A largely helical surface that mixes aromatic and aliphatic side chains with glutamates poses a chemical problem: a binder has to cover the greasy parts without stranding charges away from water. Here that surface belonged to the plasmid stabilization system protein ParE from Dyadobacter, and the binder was an antibody Fv.

Target sequence: MEVEIRPVVVSDLAIESLENIYTYGLETFSYASATLFIEELYVRINQLSVEYFHHPICRFVPTKTGIYRNLQHGKYLVVYRVKPERVEVLNIIHSSRSPSKIKATRKIKI

Starting heavy chain (HC) and light chain (LC): VH: EVKLEESGGGLVQAGGSMKLSCVASGFEFSARSANWVRQSPEKGLEWVAEIGAPFLFGATHYAESVKGRFSISRDDSRSTVYLQMNNLRAEDTGIYYCTRYVFTDKSFTDYWGQGTSVTVSS VL: DIVLTQSPASLAVSPGQRATISCRPSESFPEKNKGGMNWFQQKPGQPPKLLIYAVGKRASGVPARFTGSGSGTDFSLNIHPMEEDDIAMYFCQQDVKRIRTFGGGTKLEIK

Predicted complex (target, then binder):
């Protein structure tokens, strides 16, 4: 299947989430495990440039066009939206968080 | 093949400055953090500094013994990490290694350069 | 900073026997932190090489005779059976906190 490459941009909030996930990992797990987790997450986020339709539509932010999707990495959800010109990573949220927290990502501006 | 190659060491007088370089090849450099670790007979192995991957704003962290005197930086276009060392002291003498960690094929491994020797004379 | 106390400073072991190296952190590693202790081997004239990460996981290419274990304030590296190729310095290292620290090292020799 031929897929158009769309650049991936990451919100300030998602960047903050990456930093918090890494800090939590360093405090909770070994350096090796925390570093592996965050580096693999980063690689998967960058792969969204071609894989933006490979992940499920986000059930907590339904739209007519289904532009909100989520990528699961461990216990975290990378919430992103697909636009004609780019992929916008909005936030990275622990999957145990309330639906309202996940739904609020639609208001994030990039 | 992943390789890390340090350079820039040598003899320097106390109070002086020196800049070390570490060139990486054979792997994606910009997605990874990088570290400096030094070794001396008197103090053994000491972690010195870390610079984070660019997606984490390249955050820098330092051992207390070098904070304020050393500065780590990176130039991803050249796959190079630097360690700027100022106000050098005799206790900074040692072999300086550039290191990084990689997960490949379900296993975790590390890479170290061969090291560059720094001697601080009084 | 977490201080790591390694013992013994030097150890001589006959080929085929068991070598045990101890590493004791100055703070107990948190219960939820299931890793944070690593072990490095360094042969003369070479940089250190990772042997064990996350307390007991072997790094790529490390033989099964190397095992790590422990929790809290008591960690160990076990080498069984001891081989001549294992003559080296061994260091524990922690990454429980962002600021990493190493143990003082243990010289392992053939008896």
């Amino acid at each position: 299947m031929e897929v158009e490459i769309r650049p991936v941009v990451v919100s300030d909030l998602a960047i903050e989430s990456l930093e918090n996930i890494y800090t939590y990992g360093l405090e909770t797990f070994s350096y090796a495990s925390a570093t592996l987790f965050i580096e693999e997450l980063y690689v998967r986020i960058n792969q969204l440039s071609v894989e933006y339709f490979h992940h499920p539509i986000c059930r907590f932010v339904p739209t007519k066009t289904g532009i909100y999707r989520n990528l699961q990495h461990g216990k975290y959800l990378v919430v992103y939206r697909v636009k004609p010109e780019r992929v916008e990573v909005l936030n990275i949220i622990h999957s145990s968080r309330s639906p309202s927290k996940i739904k609020a990502t639609r208001k994030i501006k990039i | 093949e992943v390789k890390l190659e340090e350079s820039g060491g040598g003899l320097v007088q106390a109070g002086g400055s020196m800049k070390l370089s570490c060139v990486a090849s054979g792997f994606e450099f910009s997605a990874r953090s990088a570290n400096w670790v030094r070794q001396s007979p008197e103090k053994g192995l000491e972690w010195v500094a870390e610079i984070g991957a660019p997606f984490l704003f390249g955050a820098t962290h330092y051992a207390e013994s070098v904070k304020g005197r050393f500065s780590i930086s990176r130039d991803d276009s050249r796959s190079t990490v630097y360690l700027q060392m100022n106000n050098l002291r005799a206790e900074d003498t040692g072999i300086y290694y550039c290191t990084r960690y990689v997960f490949t094929d379900k296993s975790f491994t590390d890479y170290w350069g061969q090291g560059t020797s720094v001697t601080v004379s009084s | 900073d977490i201080v790591l106390t390694q013992s013994p400073a030097s150890l001589a072991v006959s080929p085929g026997q068991r070598a045990t190296i101890s590493c004791r952190p100055s703070e107990s590693f948190p219960e939820k932190n299931k890793g944070g202790m690593n072990w490095f081997q360094q042969k003369p004239g070479q940089p250190p090489k990772l042997l064990i990460y996350a307390v007991g996981k072997r790094a790529s290419g490390v033989p099964a005779r190397f095992t790590g274990s422990g929790s809290g304030t008591d960690f160990s590296l076990n080498i069984h059976p001891m081989e001549e190729d294992d003559i080296a310095m061994y260091f524990c290292q922690q990454d429980v906190k962002r600021i990493r620290t190493f143990g003082g090292g243990t010289k392992l020799e053939i008896k």

Numbering runs sequentially along each chain rather than by an antibody scheme. Nothing was measured at the bench; every structure and outcome was computed. Each variant was made from, and compared with, the best design so far, the incumbent.

The first variant combined HC p.Ala31Tyr, HC p.Arg32Phe and LC p.Asn33Glu. In CDR-H1, the alanine had rested on target Tyr42 and the arginine had paired with target Glu39; the CDR-L1 asparagine had hydrogen-bonded to target Phe29's backbone. The predicted strength of binding grew, and this became the incumbent. In a shifted pose, HC Tyr31 added a hydrogen bond to target Asn46, HC Phe32 met target Val43, and LC Glu33 only grazed target Ser33. CDR-L3 also gained backbone hydrogen bonds to target Tyr31 and Ala32. Together these gains plausibly outweighed the lost salt bridge.

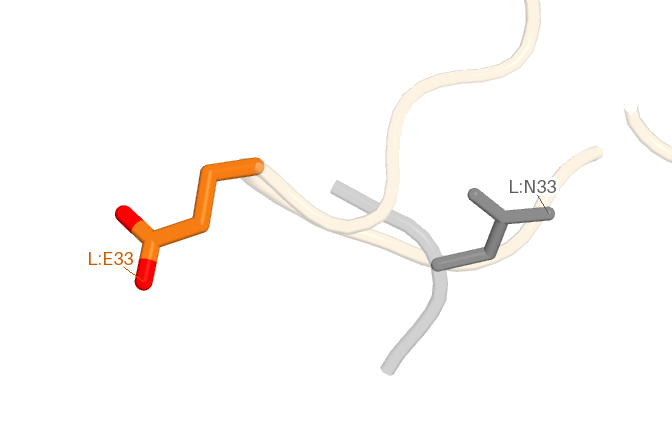
LC p.Asn33Glu, with the old binder laid onto the new pose: old side chain gray, new one orange, and target residues (blue in close-ups) too distant to draw. Throughout, dashed lines are the polar contacts of just the one model drawn; some don't hold up in repeat predictions, and the text doesn't count them.

Next came HC p.Ser33Phe, HC p.Phe103Trp and LC p.Asp95Pro. The serine had brushed target Glu39, the CDR-H3 phenylalanine had covered target Leu36, Glu39 and Glu40, and the CDR-L3 aspartate had shared a backbone hydrogen bond with target Ala32. This was predicted to be a large setback. No reliable pose emerged, though bigger rings could have crowded the helix, and proline lacks a backbone NH to donate.

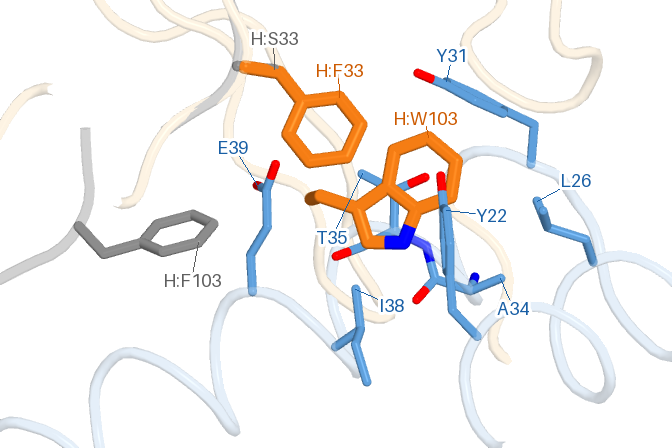
HC p.Phe103Trp and p.Ser33Phe laid onto the earlier pose, with target residues including Thr35, Ile38 and Glu39.

HC p.Tyr31Trp, p.Ser33Ala and p.Phe103Ile altered the tyrosine on target Tyr42 and Asn46, along with the same serine and phenylalanine beside target Glu39. As modelled, they favored complex formation, and all were carried forward. HC Trp31 spanned target Tyr42, Val43 and Asn46, the HC Ala33 backbone hydrogen-bonded to target Glu39, and HC Ile103 kept target Leu36 and Glu40. Smaller neighbors may have let that glutamate reach the backbone.

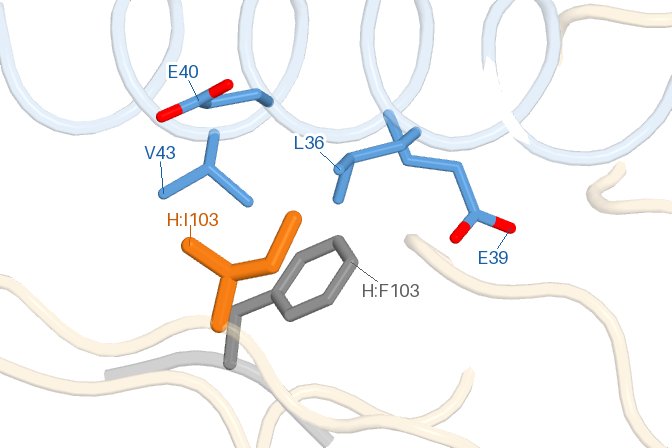
HC p.Phe103Ile with target Leu36, Glu39, Glu40 and Val43.

HC p.Leu56Glu, p.Ile103Asn and p.Phe108Val replaced a CDR-H2 leucine on target Tyr22 and two CDR-H3 residues on target Leu36. Computed binding strength shrank sharply. HC Glu56 still met the tyrosine and HC Asn103 bonded to target Leu36's backbone, but HC Val108 lost contact and the HC Ala33 hydrogen bond vanished. Reduced hydrophobic cover was a likely cause.

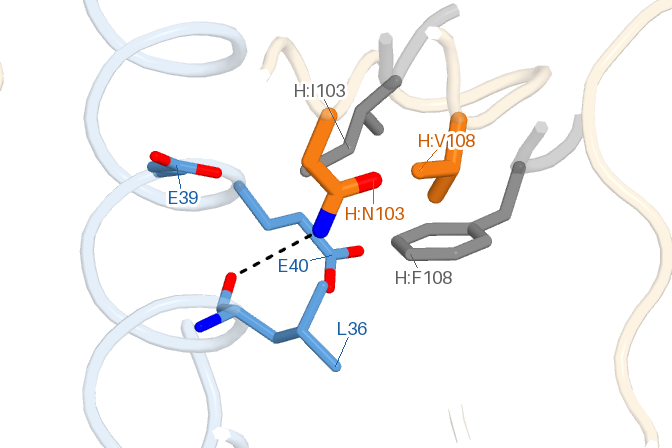
HC p.Ile103Asn and p.Phe108Val with target Leu36, Glu39 and Glu40.

HC p.Arg100Lys and LC p.Arg98Lys exchanged arginines that had, respectively, skimmed target Glu39 and leaned on target Tyr31. The pair was a predicted setback. LC Lys98 stayed on the tyrosine, while HC Lys100 had no consistent partner and HC Ala33 again lost its bond. Positive charge alone was apparently insufficient at one or both positions.

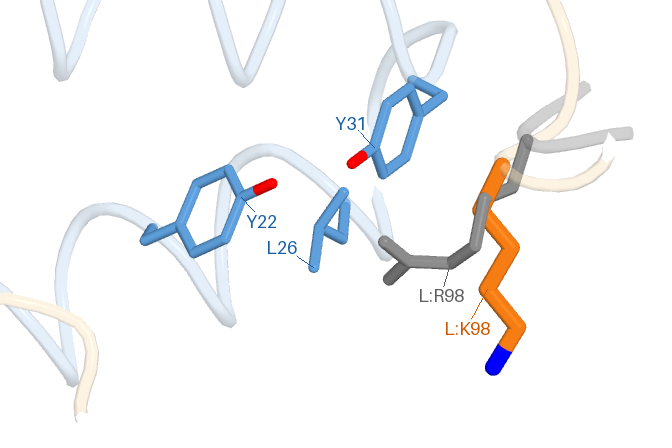
LC p.Arg98Lys with target Tyr22, Leu26 and Tyr31.

Another variant carried LC p.Glu33Gln, p.Arg98Leu and p.Ile99Pro. In this incumbent, the glutamate lay against target Phe29 and hydrogen-bonded to target Ser30 and Ser33; the arginine touched target Tyr31, and the isoleucine had no lasting contact. The set was predicted to strongly disfavor complex formation. With no trustworthy pose, contacts could not explain why, although proline might have distorted CDR-L3.

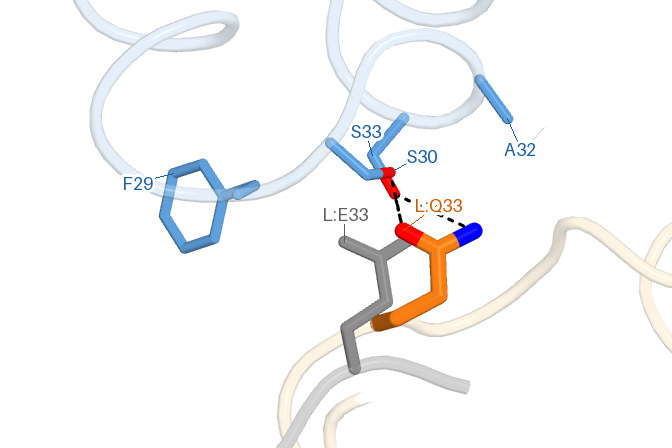
LC p.Glu33Gln with target Phe29, Ser30, Ala32 and Ser33.

HC p.Ala34Met, HC p.Phe108Leu and LC p.Arg100Phe changed an alanine without a target partner, the ring on target Leu36 and another arginine on target Tyr31. Expected binding strength shrank. LC Phe100 retained the tyrosine, but neither new HC residue engaged the target. HC Ile103 also left target Glu40, and LC Glu33 lost a hydrogen bond to target Ser30, suggesting that the interface had loosened more widely.

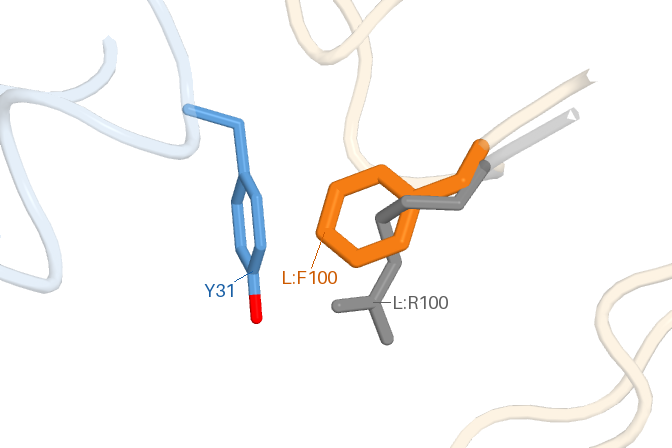
LC p.Arg100Phe with target Tyr31.

HC p.Phe55Arg, HC p.Phe108Ile and LC p.Val96Ile followed. HC Phe55 had nestled among target Leu18, Ile38 and Tyr42, HC Phe108 had touched target Leu36, and the valine had bonded backbone to backbone with target Tyr31. The prediction was a major setback. The pose shifted: HC Arg55 kept target Tyr42 and bonded to target Asn46, HC Ile108 held its contact, and LC Ile96 lost the backbone bond. A charged side chain probably suited the hydrophobic patch poorly.

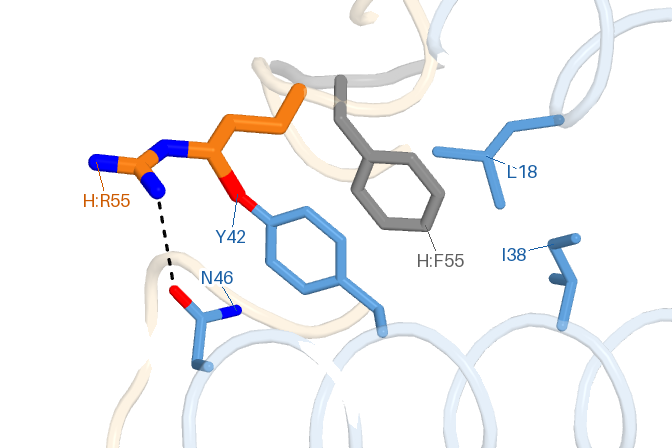
HC p.Phe55Arg with target Leu18, Ile38, Tyr42 and Asn46.

HC p.Trp31His, HC p.Phe32Glu and LC p.Arg100His replaced the rings covering target Glu39, Tyr42, Val43 and Asn46, plus an arginine on target Tyr31. Modelled complex formation was heavily disfavored. The binder could not be placed with confidence, but repulsion between HC Glu32 and target Glu39 was one plausible contributor.

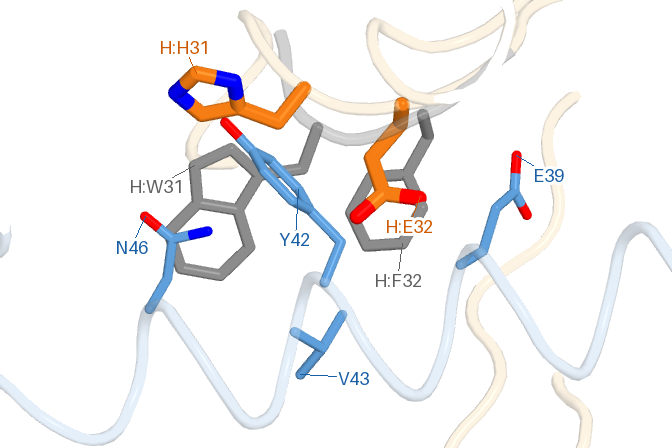
HC p.Trp31His and p.Phe32Glu laid onto the earlier pose, with target Glu39, Tyr42, Val43 and Asn46.

With HC p.Phe32Tyr, p.Phe55Leu and p.Arg100Asn, the outgoing residues were the ring on target Glu39 and Val43, the ring on target Leu18, Ile38 and Tyr42, and the arginine near target Glu39. Predicted binding strength fell steeply. HC Tyr32 kept only target Val43, HC Leu55 kept only target Tyr42, and HC Asn100 made no stable contact. Leucine may have been too small to span the patch, though the other mutations could share the blame.

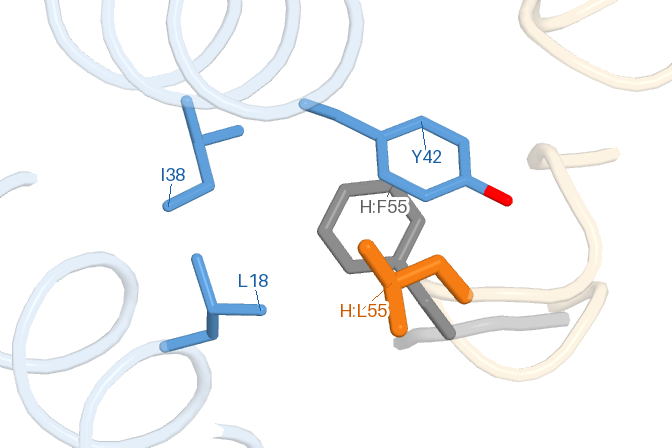
HC p.Phe55Leu with target Leu18, Ile38 and Tyr42.

HC p.Trp31Leu and LC p.Pro30Asn swapped the indole on target Tyr42, Val43 and Asn46 and a CDR-L1 proline with no regular target contact. This was computed to be a severe setback. No dependable pose remained; either reduced packing area or a floppier loop could have been responsible.

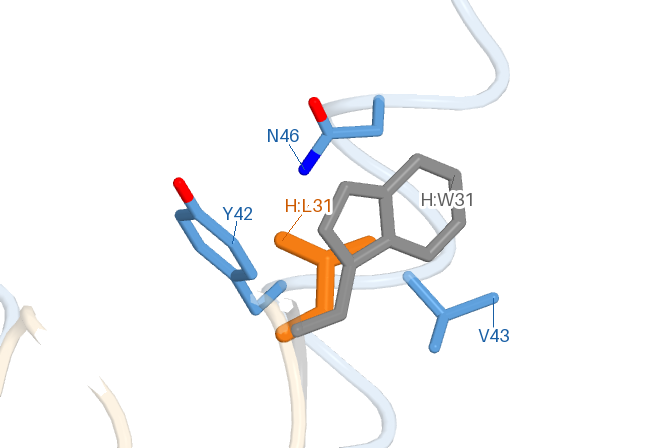
HC p.Trp31Leu laid onto the earlier pose, with target Tyr42, Val43 and Asn46.

HC p.Phe32Tyr returned alongside LC p.Asp95Met and LC p.Arg98Leu. The phenylalanine had touched target Glu39 and Val43, the aspartate target Ala32, and the arginine target Tyr31. The combination was expected to strongly disfavor complex formation. Its pose was too uncertain to interpret, and none of these mutations was tested alone.

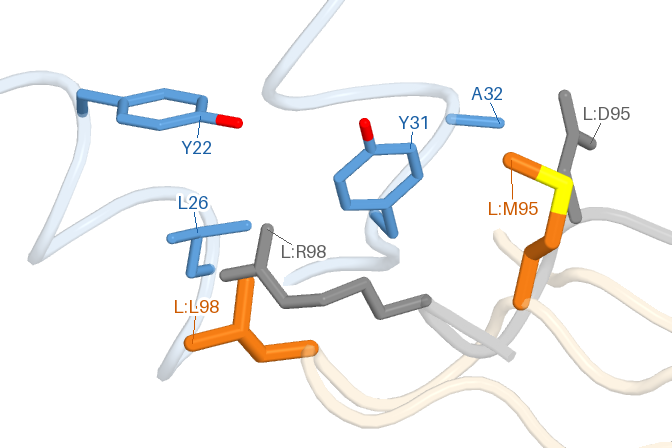
LC p.Asp95Met and p.Arg98Leu with target Tyr22, Leu26, Tyr31 and Ala32.

HC p.Glu50Trp, HC p.Leu56Tyr and LC p.Asp95Asn changed, respectively, a hydrogen-bond partner of target Tyr31, the leucine on target Tyr22 and the backbone partner of target Ala32. Modelled binding strength dropped greatly. No convincing placement was found, perhaps because a bulky indole had replaced the carboxylate serving target Tyr31.

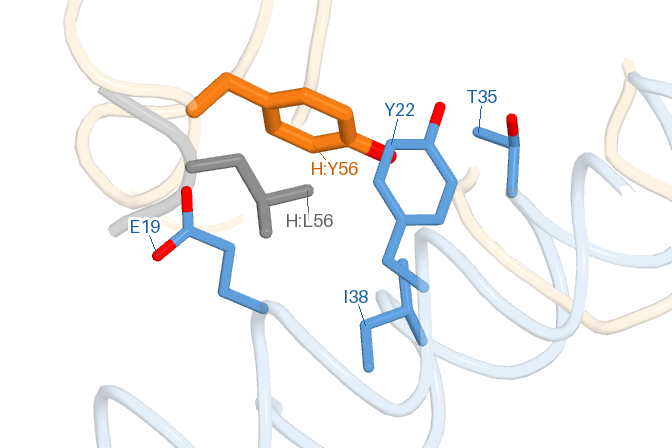
HC p.Leu56Tyr laid onto the earlier pose, with target Glu19, Tyr22, Thr35 and Ile38.

HC p.Leu56Met, HC p.Ile103Tyr and LC p.Asp95Ile revisited the leucine on target Tyr22, the isoleucine on target Leu36 and Glu40, and the aspartate on target Ala32. The prediction was roughly a wash, so the incumbent stayed. The pose was different, however: HC Met56 met target Ile15, Leu18 and Glu19, HC Tyr103 moved to target Glu19 and Tyr22, and LC Ile95 disengaged. New packing seemingly offset the losses, which said little about tolerance in the incumbent's pose.

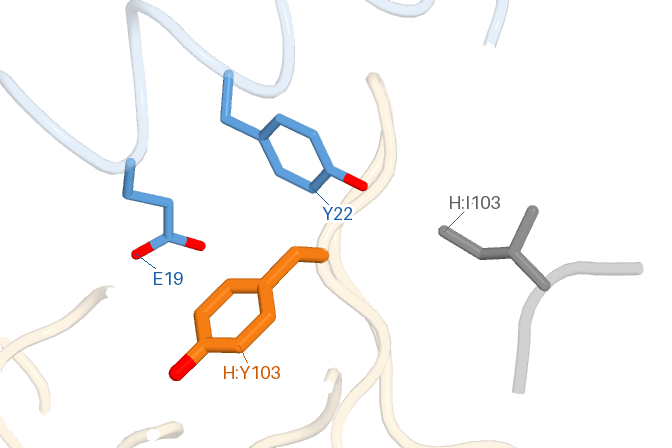
HC p.Ile103Tyr, with the old binder laid onto the new pose, beside target Glu19 and Tyr22.

HC p.Phe57Lys and LC p.Glu33Tyr replaced a CDR-H2 ring lying against target Glu19 and the glutamate engaging target Phe29, Ser30 and Ser33. The pair was predicted to favor complex formation and became the incumbent. HC Lys57 formed a salt bridge with target Glu19, while LC Tyr33 lay on target Phe29 and Ser30 and used its backbone to bond to both target serines. HC Glu50 and Leu56 added packing on target Tyr31 and Glu19, respectively. Charge complementarity was an attractive explanation, but the two mutations were never separated.

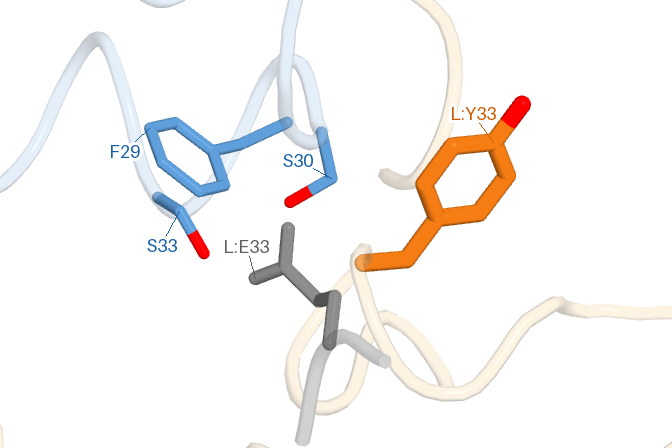
LC p.Glu33Tyr with target Phe29, Ser30 and Ser33.

That variant was the best overall, with a confidently modelled interface and far better predicted binding than the start. It carried HC p.Ala31Trp, p.Arg32Phe, p.Ser33Ala, p.Phe57Lys and p.Phe103Ile, plus LC p.Asn33Tyr.

Final sequences: VH: EVKLEESGGGLVQAGGSMKLSCVASGFEFSWFAANWVRQSPEKGLEWVAEIGAPFLKGATHYAESVKGRFSISRDDSRSTVYLQMNNLRAEDTGIYYCTRYVITDKSFTDYWGQGTSVTVSS VL: DIVLTQSPASLAVSPGQRATISCRPSESFPEKYKGGMNWFQQKPGQPPKLLIYAVGKRASGVPARFTGSGSGTDFSLNIHPMEEDDIAMYFCQQDVKRIRTFGGGTKLEIK

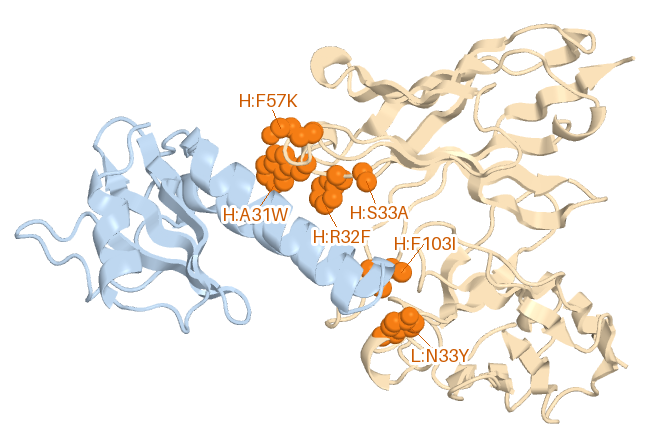
The whole final complex, target pale blue and binder pale orange, with side chains that differ from the start as orange spheres.

Since mutations always came in groups, preferences at single positions remain inferences. The predictions favored aromatic cover on the target's hydrophobic patches: HC Trp31 and Phe32 over target Tyr42 and Val43, and HC Phe55 against target Leu18, Ile38 and Tyr42. They favored polar partners for the acids, with HC Lys57 at target Glu19 and a small HC Ala33 offering its backbone to target Glu39. Target Tyr31 was best surrounded by HC Glu50, HC Tyr101, LC Arg98 and LC Arg100, with backbone hydrogen bonds from LC Asp95 and Val96 to that stretch and LC Tyr33 on the adjoining target loop. They disfavored combinations that shrank or charged the rings at HC 31, 32 and 55, put bulk at HC 33 or 50, stripped hydrophobic cover from target Leu36, or replaced the arginines or introduced proline in CDR-L3.